The target was a DUF6968 domain-containing protein from Bosea.

Target sequence: MIIIQRSLTYKVAAASVEIPITVHLPQHGKHDWSCAYDIAWPDGTRHGFGYGIDSTQALLLALHAIGTDIYTSDYHQSGQLYWERPGQGYGFPVPRTIRDLLIGEDARLFG

Starting nanobody, numbered sequentially along the chain: DVQLVESGGGLVQAGGSLGLSCAASGTITDRTILGWYRQAPGKQREMVATSLSVDKNDYADSAKGRFTISRDNAKNTVYLQMNSLKPEDTAVYYCNYIRLLRGPKYDEYWGQGTQVTVSS

Predicted starting complex, target first:
């Protein structure tokens, strides 16, 4: 079940494509909670998870994992990936250890 | 190397219609972005319509409601149906082909263009 959606824009020459990001309802497992997410990159969908002691922590860590995947991607490094406006970040948090990668509005809000 | 051949250009009266086609020597797939661009004398080349996939298209404001892009992947062909033509639509129309590769990489190819002239 998808509970969160956001589309990034990836500019390819004169064209632009959408990069859908989806987060699924956190699920209770045997020992912890998991929150699945997908980033639909043009060359293959990234499937990831956040894990936590409850549904809240699993969701929060999934959002941080998304931020990490975006900022460490070749797509971000190309300079052609954005949300709403170029250079303003993507609206996802990152772990403290990589806050130095944040740009624009992300740096102001999460840095 | 992909070659693109535009056809269908010509002279048409204002208010008339014209259909353009572009045959690609390369395969058109779900990883192929196709587009029509135009350049009038003394102006920059501008996007007219882009086919991002079989079911997803994007249009410039000047083309919305009048122009329709379509593609036939089996025939390796992209089309532009132009209706309600205005003298302002006079330009050389170019076919664009983008093949998505790994990660952020792509190949881009352009046709040589076809002249569309709209008389008043």

All structures and binding outcomes described here were predicted by computation, not measured in a laboratory.

The first mutant was I33F/K56F/I98V/P104L. Binder residues I33 and I98 had rested on target A15 and V12 respectively, and K56 had formed a salt bridge with target E18. P104, in CDR3, had nestled among target Y10, D74, Y75 and S78, its backbone hydrogen-bonded to Y10. The predicted grip was greatly loosened. No reliable binding pose emerged, and with so many contacts altered, no single substitution could be blamed.

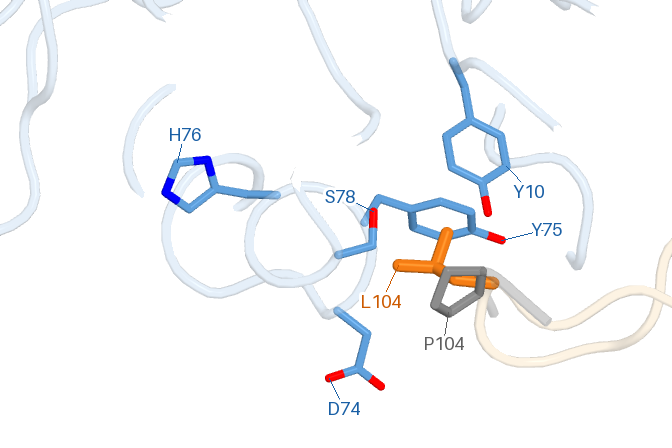
P104L laid onto the earlier pose, with the old side chain gray, the new one orange, and target Y10, D74, Y75 and S78 blue. Only one of the repeated predictions is pictured each time, with dashes for its possible hydrogen bonds; the text goes by what most predictions agree on, which may be fewer bonds.

I33L/E108Y changed the CDR1 isoleucine lying on target A15 and a CDR3 glutamate that grazed target A13. The mutant was expected to bind less tightly than the start, which remained the working design. It could not be placed with confidence. Leucine preserved hydrophobicity, so its different branching or the tyrosine's bulk may have mattered.

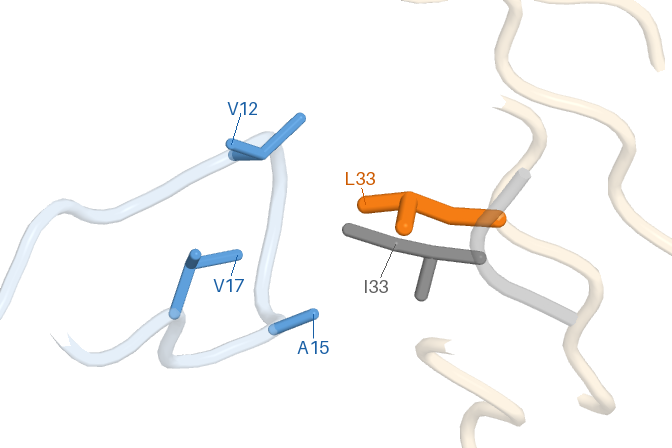
I33L beside target V12, A15 and V17.

R31H/K56S/P104L/E108D replaced an arginine hydrogen-bonded to the backbone of target P42, along with the salt-bridging lysine, the nestled proline and the peripheral glutamate. The computed verdict was a large loss. The complex was poorly defined, plausibly because histidine and serine lacked the reach of the old side chains and leucine lacked proline's rigidity.

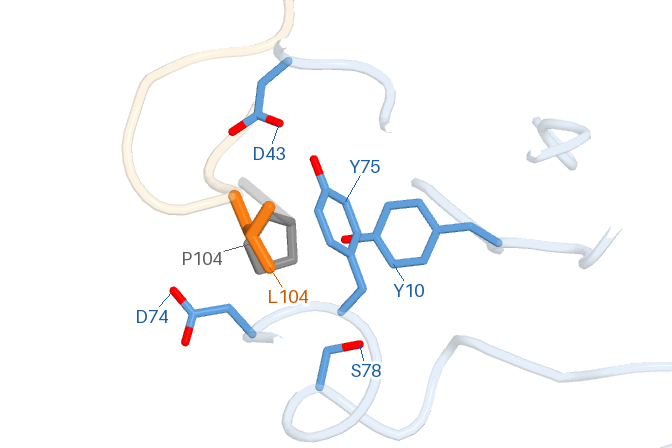
P104L among target Y10, D43, D74, Y75 and S78.

The binder was next altered by L100W/E108V, where L100 had packed against target V12 and E108 had brushed target A13. Its modelled hold weakened, and no dependable pose remained. An indole ring may have been too large for the space beside the target valine.

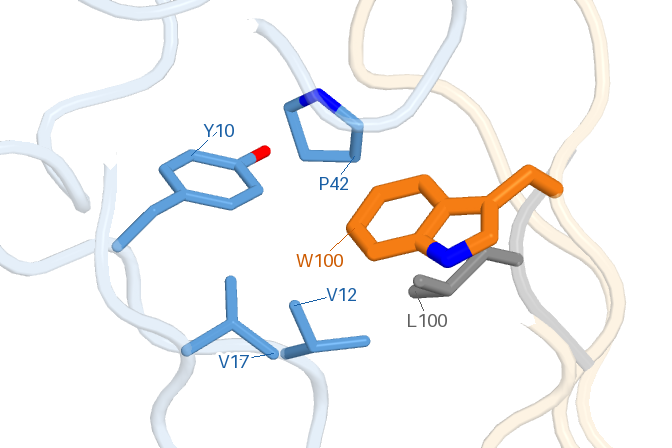
L100W with target Y10, V12, V17 and P42.

I33Q/T50S involved two neighbours of target A15, the isoleucine pressed against it and the threonine scarcely touching. The mutant was predicted to bind far less tightly. Its placement was uncertain, but both substitutions reduced nonpolar surface, probably a poor match for an alanine methyl group.

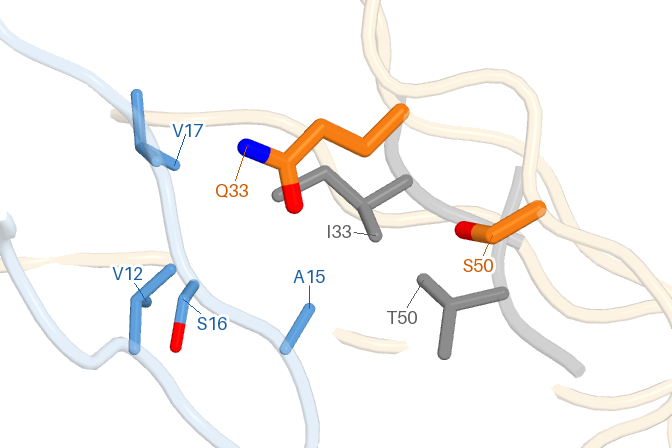
I33Q/T50S near target V12, A15, S16 and V17.

In T32N/K56I/N57P/K105S, the original T32 and N57 had made no lasting contact, K56 had paired with target E18, and K105 had skimmed target Y10. The prediction was a loss of binding, without a trustworthy pose. Isoleucine could not sustain the ion pair, and the adjacent proline may also have distorted CDR2.

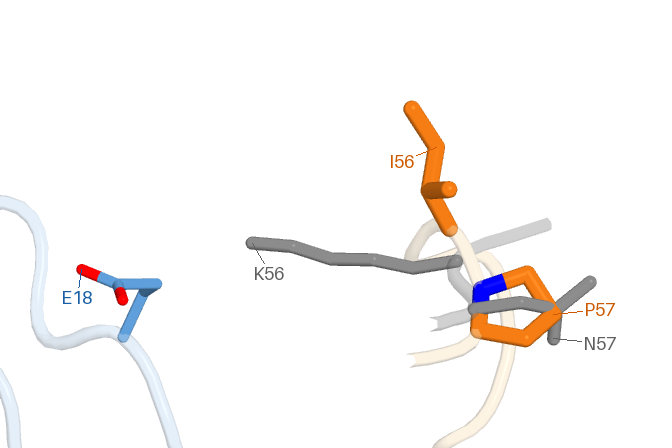
K56I/N57P with target E18.

R31K/L100F exchanged the hydrogen-bond donor to target P42 and the leucine on target V12. The computed grip slackened, and the new contacts could not be assigned. Although charge and hydrophobicity were conserved, lysine may have been a poor copy of arginine's bonding geometry, or the phenyl ring an awkward fit.

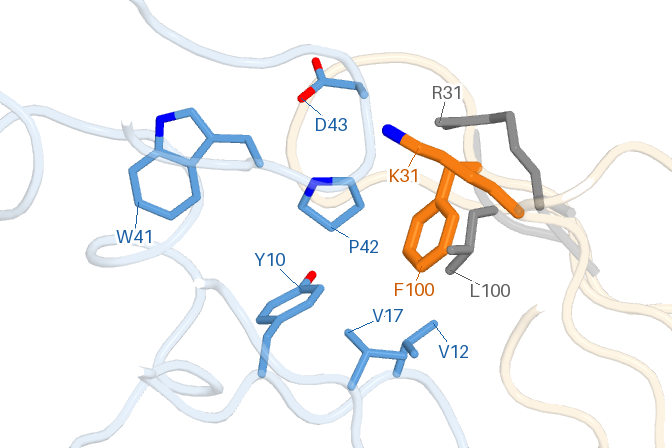
R31K/L100F near target V12, W41, P42 and D43.

D58E/L101G lengthened a CDR2 aspartate with no persistent contact and removed a CDR3 side chain that only brushed target D43. The mutant was expected to bind more tightly and became the working design. Neither new residue gained a contact, but binder Y37 now hydrogen-bonded to the backbone of target A14, while I98 and E108 settled against target A13. The benefit thus seemed indirect, perhaps from glycine letting CDR3 relax, although the two substitutions were not separated.

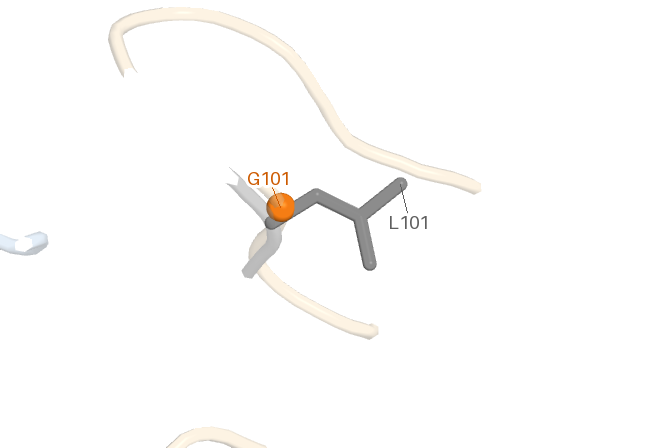
L101G, with no target residue near enough to be drawn.

I33W/Y106I was made on this background, where I33 lightly touched target A15 and V17, and Y106 covered target V12 and A13. The binding forecast was a large loss, and no convincing pose was found. Crowding by tryptophan and removal of the tyrosine's broad face were both plausible causes.

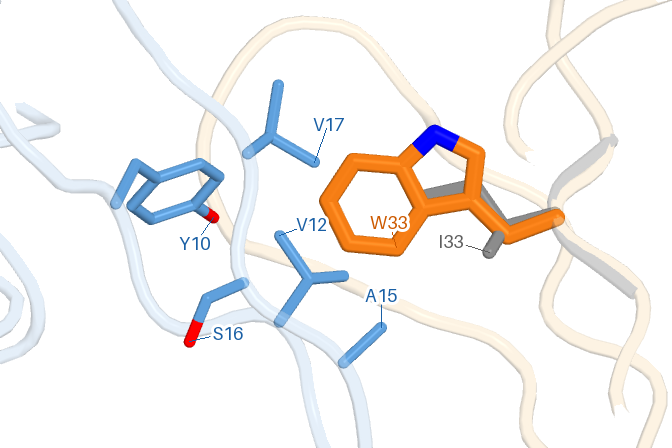
I33W laid onto the earlier pose, near target V12, A15 and V17.

K56Y/E108F put aromatic rings in place of the lysine paired with target E18 and the glutamate that now lay on target A13 and hydrogen-bonded to the A14 backbone. The predicted hold weakened sharply, leaving the arrangement unresolved. Tyrosine lacked the positive charge and phenylalanine any side-chain hydrogen bonding, which probably cost both polar interactions.

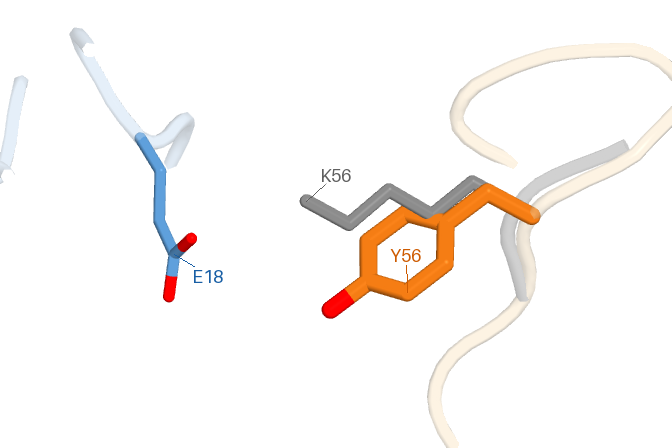
K56Y laid onto the earlier pose, beside target E18.

I33Y/I98L altered the isoleucine grazing target A15 and V17 and the one seated on target V12, A13 and A15. Modelling left the binder much less tightly bound, with no settled pose. These small target side chains may have demanded a close fit that a larger ring or a shifted branch point spoiled.

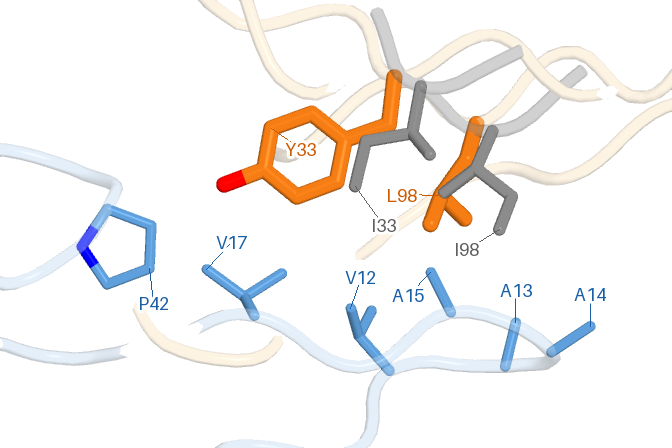
I33Y/I98L around target V12, A13, A14, A15 and V17.

R31F/Y106Q replaced the arginine that bonded to target P42 and leaned on D43, and the tyrosine over target V12 and A13. The computed result was a heavy loss. No contacts could be trusted, but the chemistry looked mismatched, with a nonpolar ring offered to an acidic loop and a polar amide to a nonpolar patch.

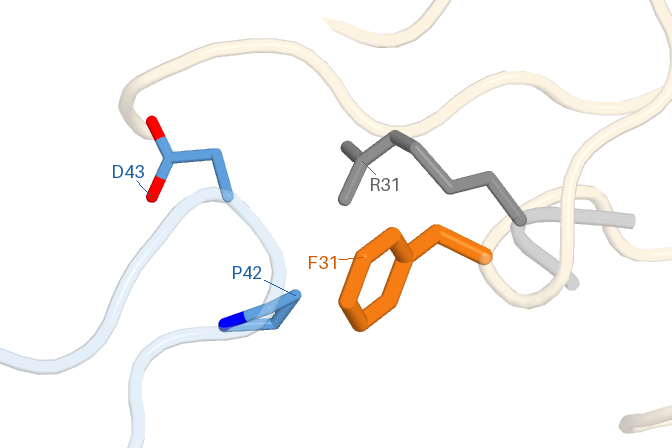
R31F beside target P42 and D43.

R31K/L100I conservatively altered the same arginine and the leucine against target V12. The modelled grip loosened. I100 still met target V12 and also reached P42, but K31 had no stable contact, and binder P104 lost its packing against target Y10 and S78. This suggested that positive charge alone was insufficient at position 31, although the isoleucine may have contributed.

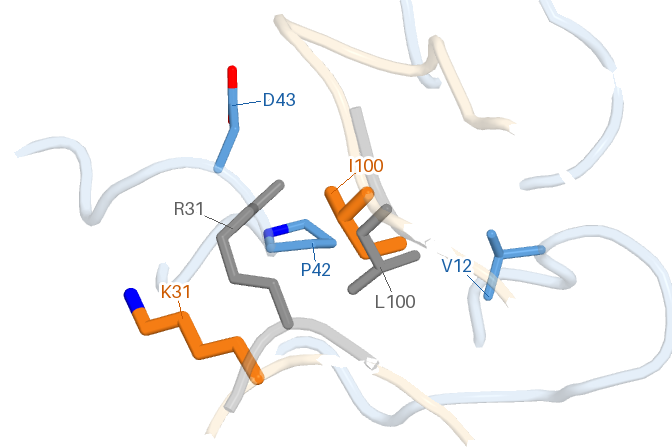
R31K/L100I with target V12, P42 and D43.

In G103D/K105R, the glycine had made backbone hydrogen bonds to target D43 and Y75, whereas the lysine had hardly reached target Y10. The mutant was predicted to bind far more weakly, and its position was indeterminate. Aspartate probably constrained a turn suited to glycine while bringing negative charge close to target D43.

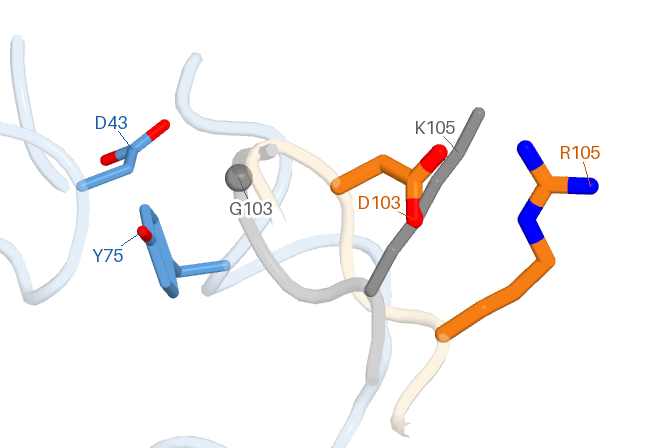
G103D/K105R laid onto the earlier pose, with target D43 and Y75.

I33V/Y106E trimmed the isoleucine near target A15 and V17 and replaced the tyrosine covering target V12 and A13. The predicted outcome was a large loss, with no credible pose. Placing a carboxylate against nonpolar side chains seemed a likelier cause than removing a single carbon.

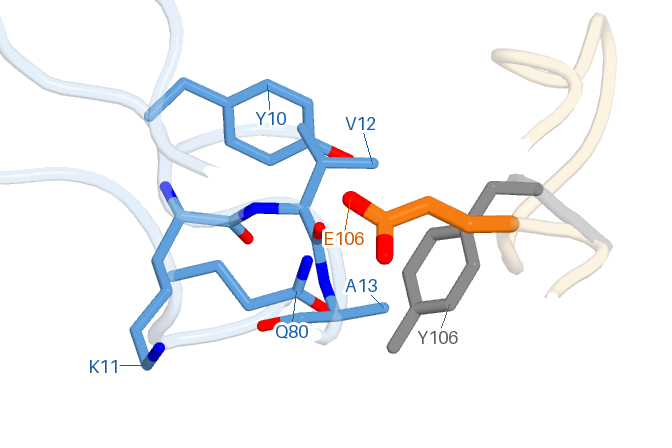
Y106E laid onto the earlier pose, near target K11, V12 and A13.

L52P/R102K altered two marginal contacts, those of the CDR2 leucine with target S16 and V17 and of the CDR3 arginine with target D43. The computed grip tightened, and this mutant became the working design. P52 packed against target A15 and S16, while K102 stayed peripheral. Binder I33, M47 and T50 gained packing against target V12, A14 and A15 respectively. In exchange, binder Y37 lost its hydrogen bond, and I98 and P104 eased off target A13 and Y10. Proline's compact ring may have seated CDR2 closer to the target strand, though its effect was not isolated.

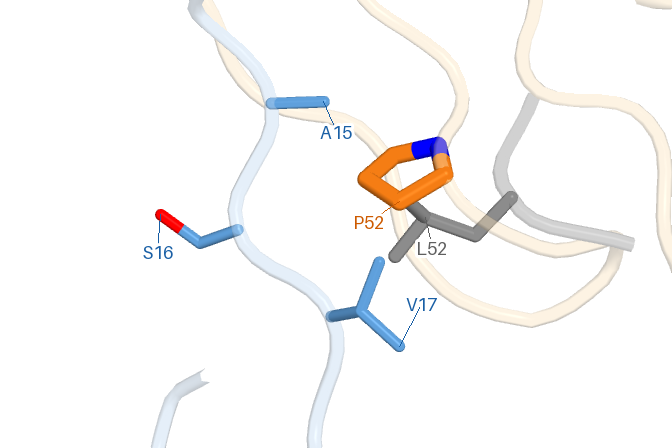
L52P beside target A15, S16 and V17.

K56S/G101L/P104G/Y106H changed the partner of target E18, the glycine near target D43, the proline against target D74 and S78, and the tyrosine on target V12. The mutant was expected to bind less tightly. H106 still covered target V12, G104 kept the backbone bond to target Y10, and L101 only skimmed target D43 and Y75. However, the salt bridge, the packing at position 104 and the bond from G103 to target Y75 disappeared. These losses apparently outweighed new packing of P52 and L100 against target V17 and P42.

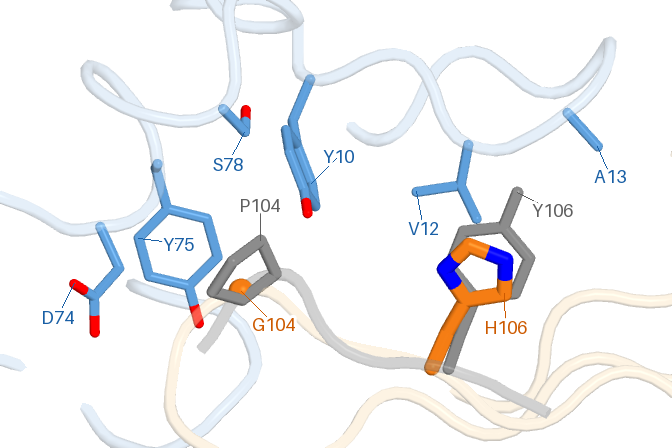
P104G/Y106H with target Y10, V12, D74, Y75 and S78.

In I33V/V54E/K105T/E108Q, the old I33 had rested on target V12, V54 and K105 had lacked steady contacts, and E108 had just reached target A13. The binding prediction was a gain, making this the working design. V33 lightly touched target A15 and V17, T105 and Q108 grazed target Y10 and A13, and E54 remained free. Binder P104 regained packing against target Y10 and Y75, which may have helped, but the substituted residues' own contacts did not explain the gain. Valine's acceptance here pointed to Y106E as the main liability in I33V/Y106E.

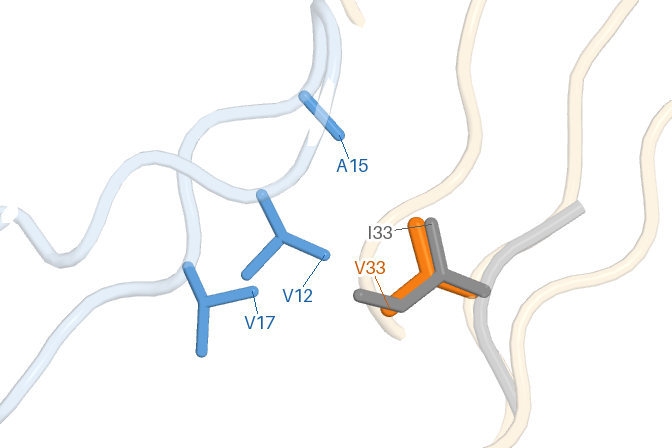
I33V near target V12, A15 and V17.

R31K/G103N/T105I/Y106G replaced the arginine at target P42 and D43, the glycine bonded to target D43 and Y75, the threonine near target Y10 and the tyrosine on target V12. The modelled hold was greatly weakened, and no pose could be relied upon. Adding a side chain to the glycine turn while stripping away the aromatic ring probably disrupted CDR3, and the lysine may have compounded this.

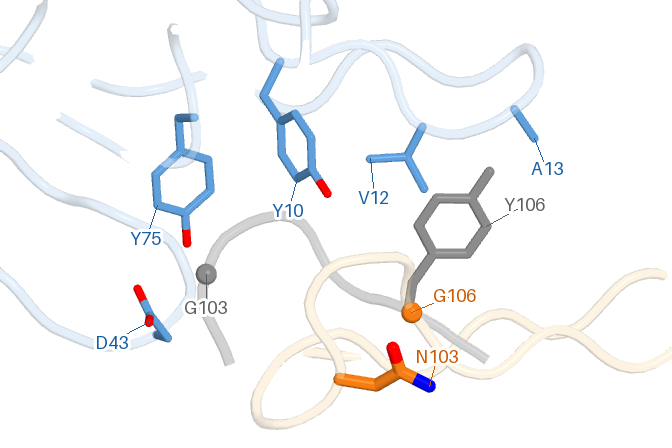
G103N/Y106G laid onto the earlier pose, with target Y10, V12, A13, D43 and Y75.

The best design overall combined D58E/L101G, L52P/R102K and I33V/V54E/K105T/E108Q. It was predicted to bind far better than the start, with moderate confidence in the modelled interface.

Final sequence: DVQLVESGGGLVQAGGSLGLSCAASGTITDRTVLGWYRQAPGKQREMVATSPSEDKNEYADSAKGRFTISRDNAKNTVYLQMNSLKPEDTAVYYCNYIRLGKGPTYDQYWGQGTQVTVSS

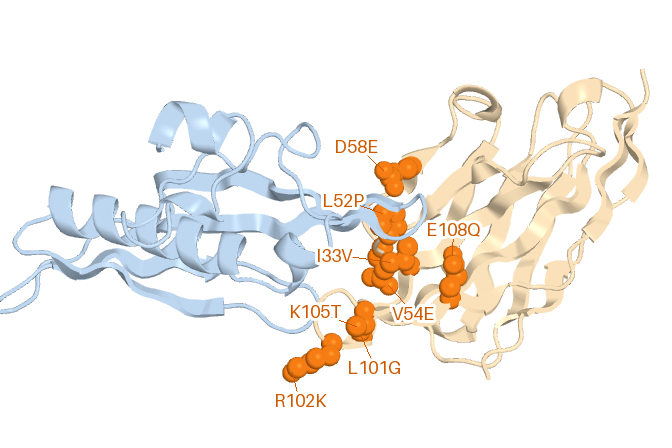
The whole final complex, with the target pale blue, the binder pale orange and the side chains that differ from the start as orange spheres.

The predictions favored a binder that fitted closely around the small side chains from target V12 to V17. Binder I98, L100 and the aromatic Y106 covered target V12, framework Y37 and M47 met target A14, and T50 lay on target A15. The compact P52 spanned target A15 to V17, and E58, idle when introduced, finally hydrogen-bonded to target S16. Around this patch, the preferred residues were lysine at 56 for target E18, arginine at 31 for target P42 and D43, glycine at 103 for backbone bonds to target D43 and Y75, and proline at 104 against target Y10, D74, Y75 and S78.

The predictions disfavored every mutant that replaced binder R31, K56, I98, L100, G103, P104 or Y106, as well as those with aromatic rings at 33 or 108, although substitutions always came in groups and individual blame remained an inference. Predicted gains came from keeping those central residues and adjusting mostly peripheral positions, where changes appeared to improve the seating of the rest of the interface.